# Side-chain replacements in a nanobody directed at PrtN

The starting design is a 115-residue nanobody (VHH) that sits across a loop and a neighbouring helix of the pyocin activator protein PrtN. Every structure and every effect on binding described here is a computational prediction, not a measurement.

Target sequence: MKQPTDLPSTAFMLAMRYQSQHIPLADVIKQYMPHLTYDYAHRRATEQSLPFPVFRSDPNSKKSAYLVRVSDLALWLDSVAEQAARDWKNVNE

Starting nanobody sequence: QLQLVESGGGLVQAGGSMRLSCAASRNIDFYAVGWHRQAPGKQRELVAKILGSSTNYADSVKGRFTISRDNTKNTVYLQMNSLKVEDTAVYYCAATSVRYLEDYWGQGTQVTVSS

In silico complex, binder last:
């Protein structure tokens, strides 16, 4: 019996969790960046200064929600985890 | 602190090409790096952003501009093809740390597209 050497991608797992390729920014902030206030996160979204791309569901409406693609969110989460792992190794060898 | 220095701007004829460079003072592995531009009298807008293998482009530049990175040189590039007069702007390199959300901006480089 051959042991699996691959784990499902972060993007696949997020898509399964949310059953969508897109997540409202409010849910991303609540789940992964709860230390940010909504007003601060929204301001950064309007400036496109979050560490992942965001977009409006209707680009012609300022009232439409900001969304995040699961693939972009996954890359950000994996980058955070990779940096944390590198920092841990630097302290513990 | 992370320092960003843009280069490669200047004057170009419409239909021409230009490559901008953004040199970082240290490793950028854990930064989302992008290009923004600001035309006279307009608000600054995102042009392109790269994190790892993920890229994102403004609709106005899709198919004409390409962002890429060379981690061995700590440099991010913006290749601009089929330039139009409306691409005239100051182009800024910006980086956001993925874990700490700290922002760093370059001083900008002027791109002028003449007809």
């Amino acid at each position: 019996m051959k042991q699996p050497t691959d784990l499902p991608s972060t993007a696949f797992m997020l898509a399964m969790r949310y059953q969508s390729q897109h997540i409202p920014l409010a849910d991303v902030i609540k789940q992964y960046m709860p230390h940010l206030t909504y007003d601060y996160a929204h301001r950064r979204a309007t400036e496109q200064s979050l560490p992942f791309p965001v977009f409006r569901s209707d680009p012609n409406s300022k009232k439409s929600a900001y969304l995040v693609r699961v693939s972009d969110l996954a890359l950000w989460l994996d980058s955070v985890a990779e940096q944390a792992a590198r920092d841990w190794k630097n302290v513990n060898e | 602190q992370l320092q960003l220095v843009e280069s490669g701007g200047g004057l170009v004829q419409a239909g021409g090409s230009m490559r901008l460079s953004c040199a970082a003072s240290r490793n950028i592995d854990f930064y989302a790096v992008g290009w923004h531009r600001q035309a006279p009298g307009k608000q600054r807008e995102l042009v392109a952003k790269i994190l790892g293998s993920s890229t994102n482009y403004a609709d106005s530049v899709k198919g004409r501009f390409t962002i890429s990175r060379d981690n061995t040189k700590n440099t991010v590039y913006l290749q601009m093809n089929s330039l139009k007069v409306e691409d005239t702007a100051v182009y800024y390199c910006a980086a956001t740390s993925v874990r700490y959300l700290e922002d760093y901006w370059g001083q900008g480089t002027q791109v002028t597209v003449s007809s």

Numbering is sequential along each chain and follows no antibody scheme. At the target loop, binder Ala32 and Leu101 lie against target Pro51, while binder Lys49 hydrogen-bonds to the backbone of target Gln48 and Leu50. Along the helix, binder Leu51 and Val98 meet target Trp76, and binder Phe30 rests on target Glu82, Gln83 and Arg86. Salt bridges join binder Asp29, Arg99 and Asp103 to target Arg86, Asp87 and Arg44, respectively.

Each step makes replacements in the binder, starting from the best design so far, and is judged against that design.

## 1. Positions 51 and 97

With serine in place of Leu51 and glycine in place of Ser97, the variant ranks far worse than the starting design. It has no reliable pose, so its contacts are unknown. Serine may be too small to cover target Trp76 as leucine does, and glycine may loosen CDR3, although the original Ser97 only grazes target Pro51.

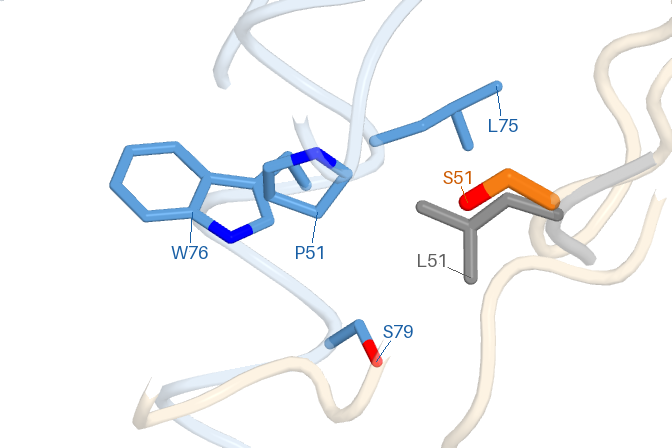
Serine in place of Leu51, overlaid on the earlier pose near target Pro51, Leu75, Trp76 and Ser79, with the old side chain gray, the new one orange and target residues blue. Here and below, any dashes link polar atoms that lie close in one sampled model; the text goes by what most predictions agree on, which may be fewer bonds.

## 2. Positions 56 and 103

Phenylalanine in place of Asn56 and tyrosine in place of Asp103 improve the modelled interface, and both are carried forward. Phe56 keeps the contact with target Pro53, offering a flat, nonpolar face that suits a proline ring. Tyr103 gives up the salt bridge to target Arg44, instead lying against Arg44 and Ser49 and hydrogen-bonding to Glu47. Elsewhere, binder Lys49 reaches target Pro53, and binder Thr96 gains a hydrogen bond to the backbone of target Ser49. Either replacement could account for the gain.

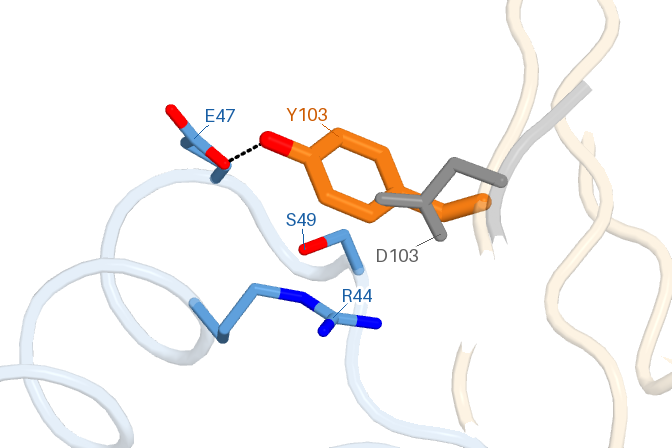
Tyrosine in place of Asp103, with target Arg44, Glu47 and Ser49.

## 3. Positions 96 and 98

Valine in place of Thr96, together with leucine in place of Val98, scores far below the best design so far. The variant cannot be placed with confidence. Valine resembles threonine in shape but lacks the hydroxyl that presumably bonds to the backbone of target Ser49. Leucine may be too long for the spot Val98 occupies among target Trp76, Ser79 and Val80.

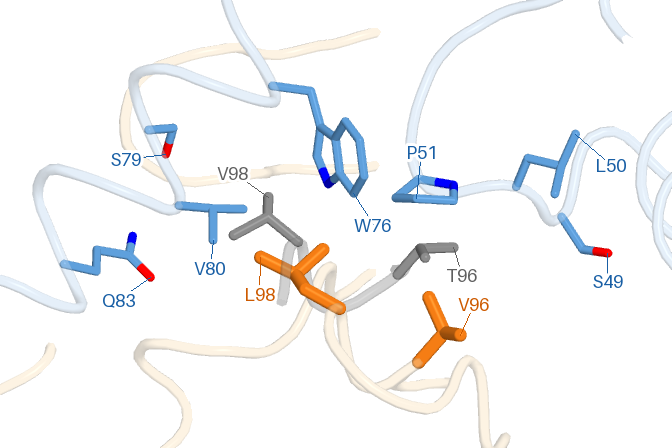
Valine in place of Thr96 and leucine in place of Val98, with target Ser49, Pro51, Trp76 and Val80.

## 4. Positions 29 and 49

Predicted affinity decreases sharply with tryptophan in place of Asp29 and phenylalanine in place of Lys49. No dependable pose emerges. Tryptophan cannot reproduce the salt bridge to target Arg86, and a phenyl ring cannot take over lysine's hydrogen bonds to the backbone of target Gln48 and Leu50, so either loss may contribute.

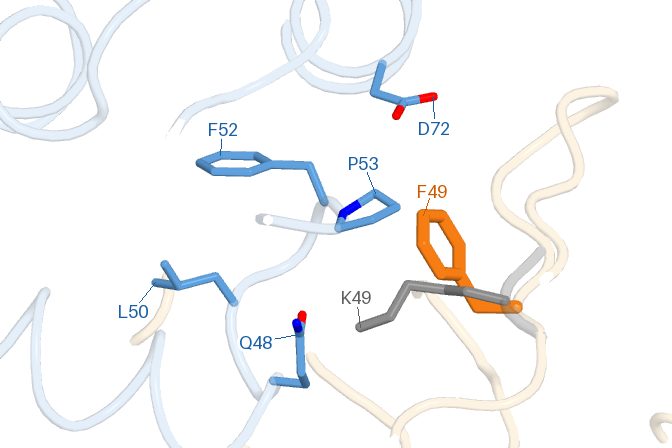
Phenylalanine in place of Lys49, overlaid on the earlier pose near target Gln48, Leu50, Phe52 and Pro53.

## 5. Positions 99 and 100

With methionine in place of Arg99 and threonine in place of Tyr100, the variant ranks better and becomes the best design so far. Target Asp87 loses both the arginine's salt bridge and the tyrosine's hydrogen bond. Met99 lies along target Gln83 and Ala84, while Thr100 makes no lasting contact. A flexible, nonpolar chain may suit this stretch of helix, though its effect cannot be separated from that of removing the tyrosine.

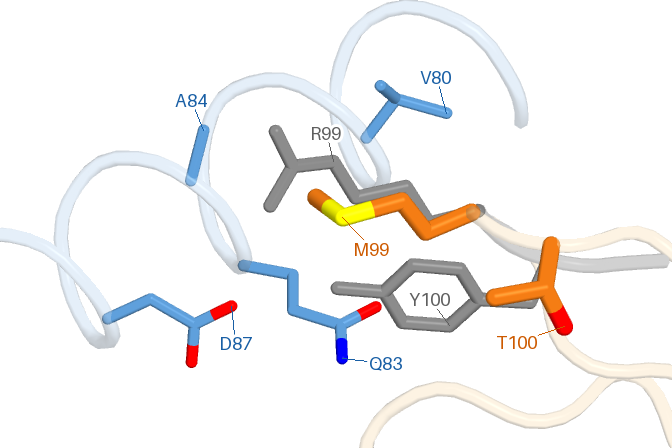
Methionine in place of Arg99 and threonine in place of Tyr100, with target Val80, Gln83, Ala84 and Asp87.

## 6. Positions 32 and 52

Serine in place of Ala32 and lysine in place of Gly52 increase predicted affinity, and both are kept. Ser32 still touches target Pro51 and adds a hydrogen bond to its backbone for little extra bulk. Lys52 forms a salt bridge with target Glu82, where glycine has no steady partner. Meanwhile, binder Leu51 leaves target Trp76 and rests on Leu75. Either new polar contact, or both, may explain the improvement.

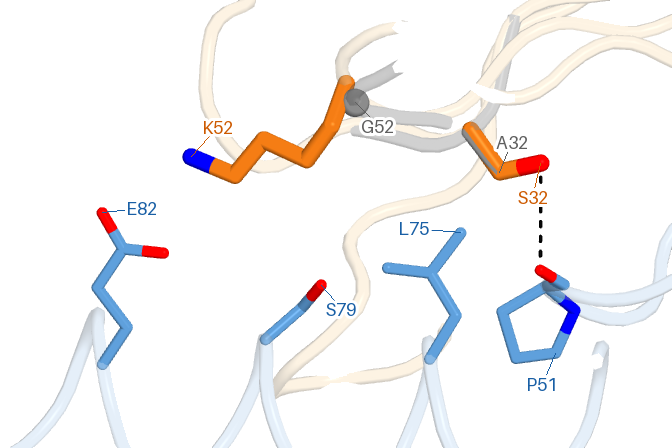
Serine in place of Ala32 and lysine in place of Gly52, with target Pro51, Leu75, Ser79 and Glu82.

## 7. Positions 32 and 96

Aspartate in place of Ser32, paired with arginine in place of Thr96, ranks far worse. The pose is uncertain. Both original side chains are small, lie against target Pro51 and hydrogen-bond to the loop's backbone. Such close quarters probably leave little room for extra bulk, or for the water that charged groups need.

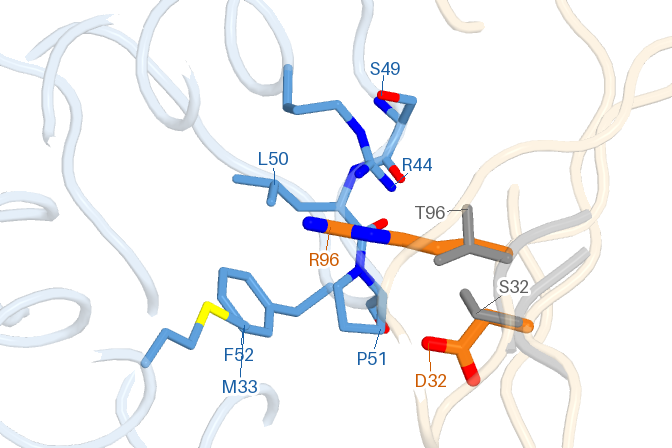
Aspartate in place of Ser32 and arginine in place of Thr96, overlaid on the earlier pose near target Ser49, Leu50 and Pro51.

## 8. Positions 29 and 52

With tryptophan in place of Asp29 and tyrosine in place of Lys52, the modelled interface deteriorates severely. There is no trustworthy pose to inspect. Removing Asp29 would relieve its closeness to the like charge of target Glu82, but the aromatic replacements can maintain neither its salt bridge to target Arg86 nor the lysine's to Glu82.

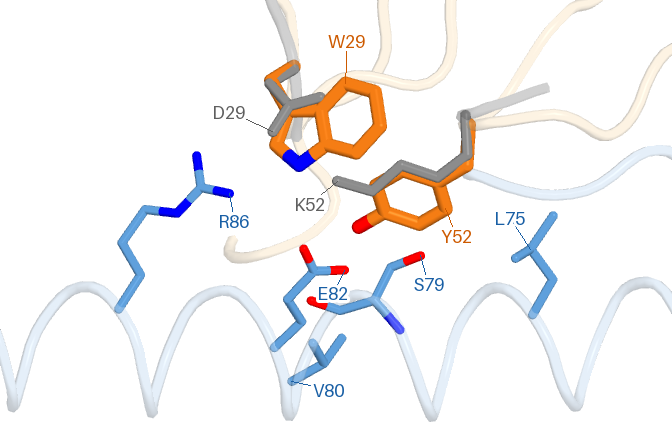
Tryptophan in place of Asp29 and tyrosine in place of Lys52, overlaid on the earlier pose near target Ser79, Glu82 and Arg86.

## 9. Positions 99 and 103

A variant with isoleucine in place of Met99 and asparagine in place of Tyr103 scores below the best design so far. The branched Ile99 keeps target Gln83 but exchanges Ala84 for Val80. Asn103 only brushes target Arg44 and Ser49, which tyrosine covers, so reduced packing is a plausible cost.

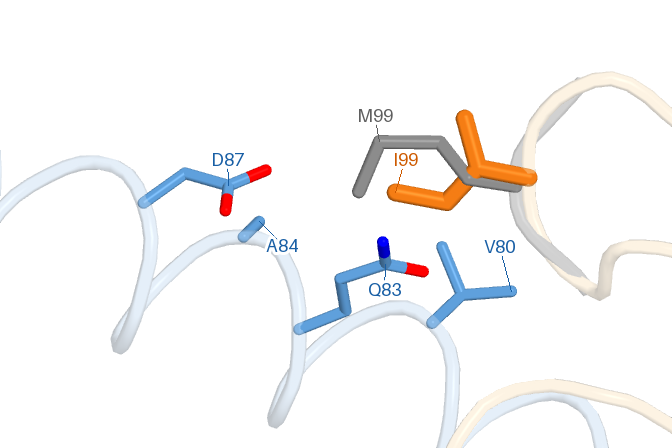
Isoleucine in place of Met99, with target Val80, Gln83, Ala84 and Asp87.

## 10. Positions 49 and 51

Phenylalanine in place of Lys49 and tryptophan in place of Leu51 greatly decrease predicted affinity. Phe49 lies against target Pro51, Phe52 and Pro53 but lacks lysine's hydrogen bonds to the loop. Trp51 spans target Leu75 and Ser79. Binder Ser54 and Thr55 gain hydrogen bonds to target Asp72 and Arg69, while binder Val98 loses target Val80. The added contacts apparently do not compensate for those lost.

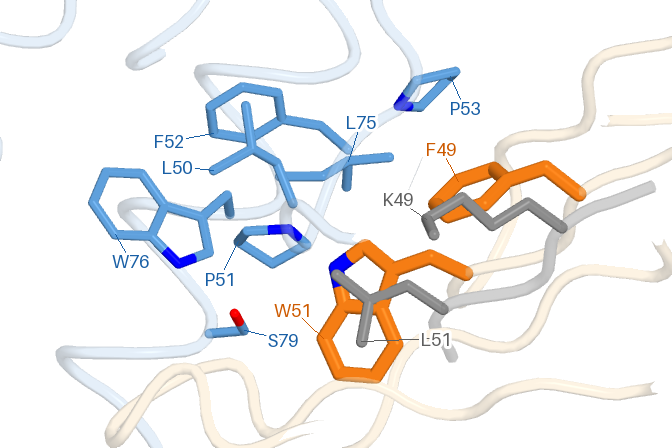
Phenylalanine in place of Lys49 and tryptophan in place of Leu51, with target Pro51, Phe52, Pro53, Leu75 and Ser79.

## 11. Positions 51 and 56

The design ranks far worse with tyrosine in place of Leu51 and threonine in place of Phe56. Tyr51 keeps target Leu75 and adds a hydrogen bond to Ser79, and the smaller Thr56 still touches target Pro53. As in step 10, binder Val98 loses target Val80, suggesting that a large ring at binder position 51 disturbs the fit against the helix.

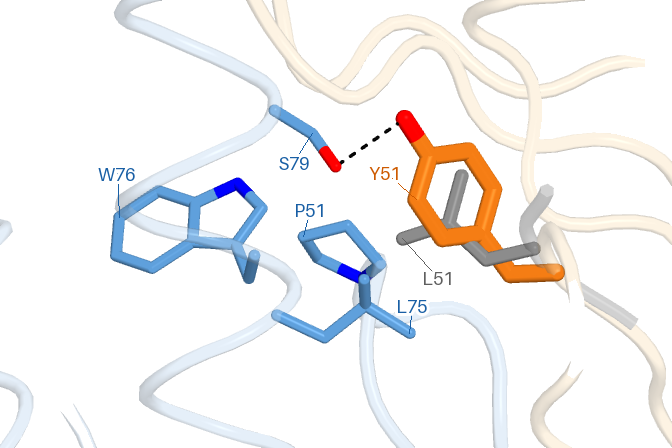
Tyrosine in place of Leu51, with target Pro51, Leu75, Trp76 and Ser79.

## 12. Positions 30 and 99

Glycine in place of Phe30, combined with tyrosine in place of Met99, scores far below the best design so far. Without the phenyl ring, packing across target Glu82, Gln83 and Arg86 dwindles to a faint touch. Tyr99 meets target Val80 and Gln83, and binder Val98 again loses Val80. Both the uncovered helix surface and crowding by tyrosine may matter.

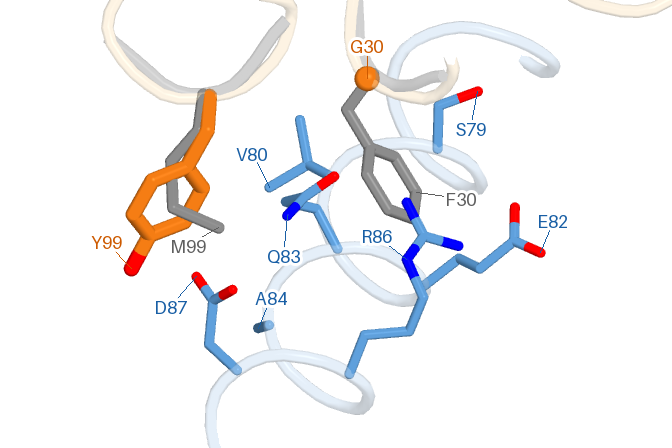
Glycine in place of Phe30 and tyrosine in place of Met99, with target Val80, Glu82, Gln83 and Arg86.

## 13. Positions 52 and 103

Leucine in place of Lys52 and valine in place of Tyr103 leave predicted affinity essentially unchanged, and neither is carried forward. Leu52 trades the salt bridge to target Glu82 for contact with Ser79, while Val103 still lies against target Arg44 and Ser49. Nearby packing shifts, with binder Leu101 reaching target Trp76 and binder Thr96 leaving target Leu50. Neither that salt bridge nor the tyrosine ring seems indispensable, although opposing effects could cancel.

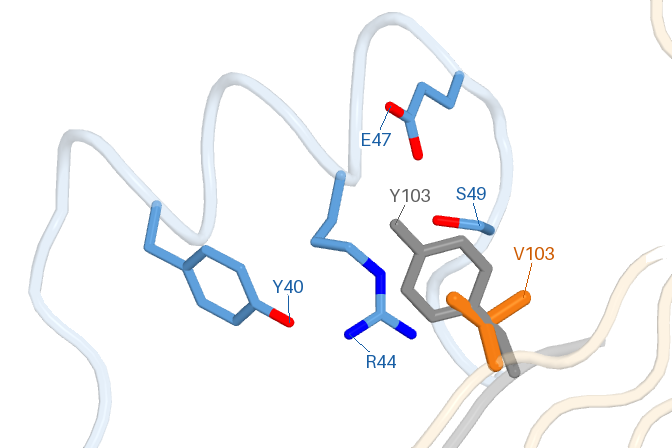
Valine in place of Tyr103, with target Tyr40, Arg44, Glu47 and Ser49.

## 14. Positions 29 and 32

With tryptophan in place of Asp29 and arginine in place of Ser32, predicted affinity decreases steeply. The binder finds no well-defined placement. The salt bridge to target Arg86 is again impossible, and arginine is probably too large for serine's niche beside target Pro51. Trp29 has fared badly each time, but always alongside another replacement.

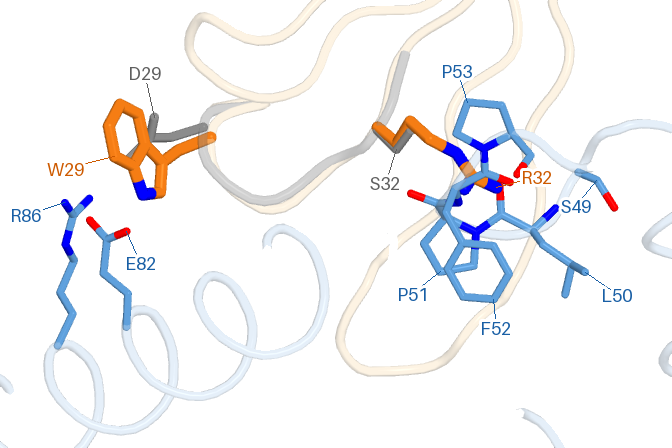
Tryptophan in place of Asp29 and arginine in place of Ser32, overlaid on the earlier pose near target Pro51, Glu82 and Arg86.

## 15. Positions 52 and 96

Leucine in place of Lys52, now with methionine in place of Thr96, ranks far worse. No reliable pose results. Because Leu52 is tolerated in step 13, suspicion falls on Met96. Like valine and arginine at this position, it lacks the short, hydroxyl-bearing side chain that appears to suit the backbone of target Ser49.

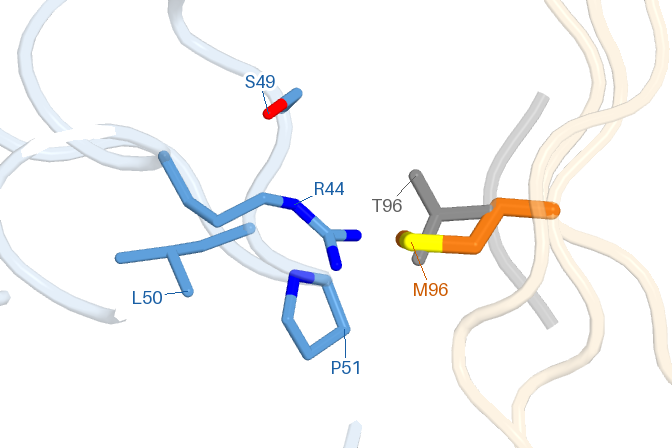
Methionine in place of Thr96, with target Arg44, Ser49, Leu50 and Pro51.

## 16. Positions 32 and 103

Alanine in place of Ser32 and aspartate in place of Tyr103 restore two starting residues, and the modelled interface deteriorates greatly. Ala32 touches target Pro51 without the hydrogen bond, and Asp103 exchanges tyrosine's packing for the salt bridge to target Arg44. Binder Lys49 also loses target Phe52 and Pro53. The recovered charge pair seems worth less than a close fit to the loop.

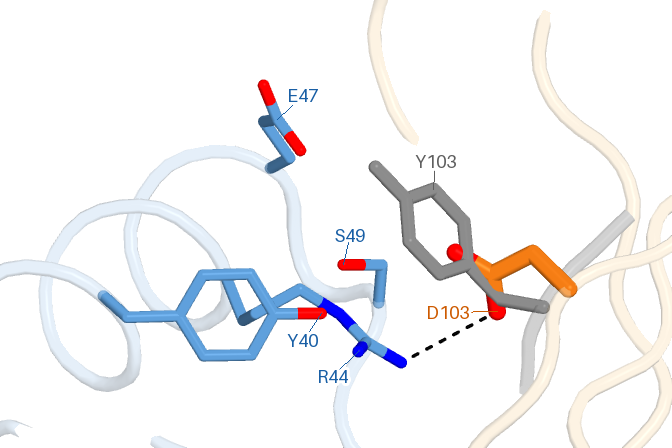
Aspartate in place of Tyr103, with target Tyr40, Arg44, Glu47 and Ser49.

## 17. Positions 99 and 103

With histidine in place of Met99 and serine in place of Tyr103, the variant scores below the best design so far. His99 scarcely reaches target Gln83 and loses Ala84. Ser103 hydrogen-bonds to target Arg44 and the backbone of Ser49, but these bonds apparently do not repay the packing given up at the two positions.

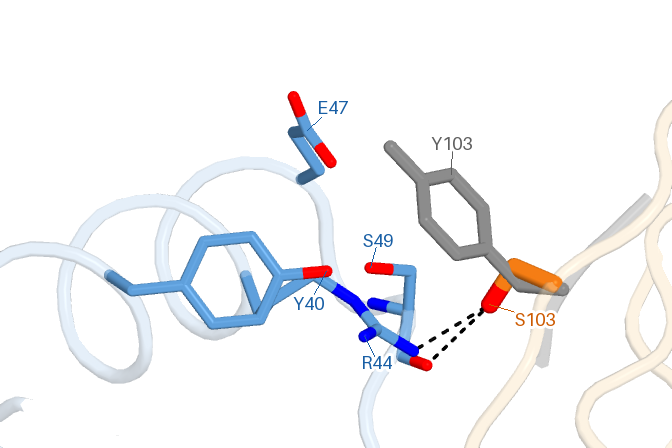
Serine in place of Tyr103, with target Tyr40, Arg44, Glu47 and Ser49.

## 18. Positions 30 and 51

Leucine in place of Phe30 and threonine in place of Leu51 bring a large decrease in predicted affinity. The pose is too uncertain to assign contacts. Both side chains shrink, which may leave too little nonpolar surface against the target helix, around Gln83 and Arg86 for the first and Leu75 for the second.

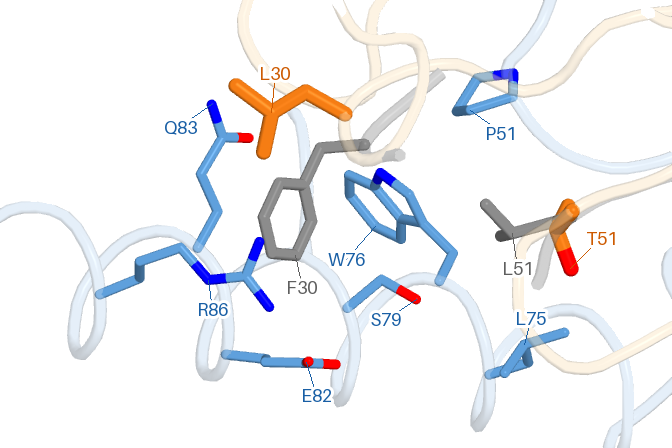
Leucine in place of Phe30 and threonine in place of Leu51, overlaid on the earlier pose near target Leu75, Glu82, Gln83 and Arg86.

## The final design and what PrtN favors

The best design overall comes from step 6 and carries the replacements Ser32, Lys52, Phe56, Met99, Thr100 and Tyr103. It ranks far better than the start, and its interface is predicted with confidence.

Final nanobody sequence: QLQLVESGGGLVQAGGSMRLSCAASRNIDFYSVGWHRQAPGKQRELVAKILKSSTFYADSVKGRFTISRDNTKNTVYLQMNSLKVEDTAVYYCAATSVMTLEYYWGQGTQVTVSS

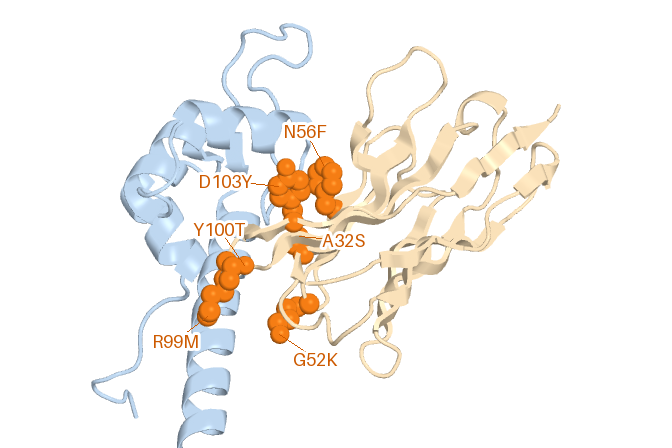
The whole final complex, with the target pale blue, the binder pale orange and side chains that differ from the start as orange spheres.

At the target loop from Gln48 to Pro53, the predictions favor a binder that hydrogen-bonds to exposed backbone, using small hydroxyl side chains at binder positions 32 and 96 and lysine at 49. Binder Phe56 and Leu101 add nonpolar cover for the target's prolines. At binder position 103, designs with an uncharged side chain that packs against target Arg44 and Ser49, whether tyrosine or valine, fare better than those with aspartate, asparagine or serine.

Along the target helix, the predictions favor nonpolar side chains of matched size: phenylalanine at binder position 30, leucine at 51, valine at 98 and methionine at 99. They also favor keeping binder Asp29 opposite target Arg86, whereas binder position 52 appears to accept lysine or leucine, and contact with target Asp87 seems dispensable.

The changes to avoid, by these predictions, are bulk or charge at binder positions 32 and 96, loss of the hydroxyl at 96, aromatic rings at 29, 49 and 51, and smaller side chains at 30 and 51. Because the replacements come in pairs, each preference for a single position remains an inference.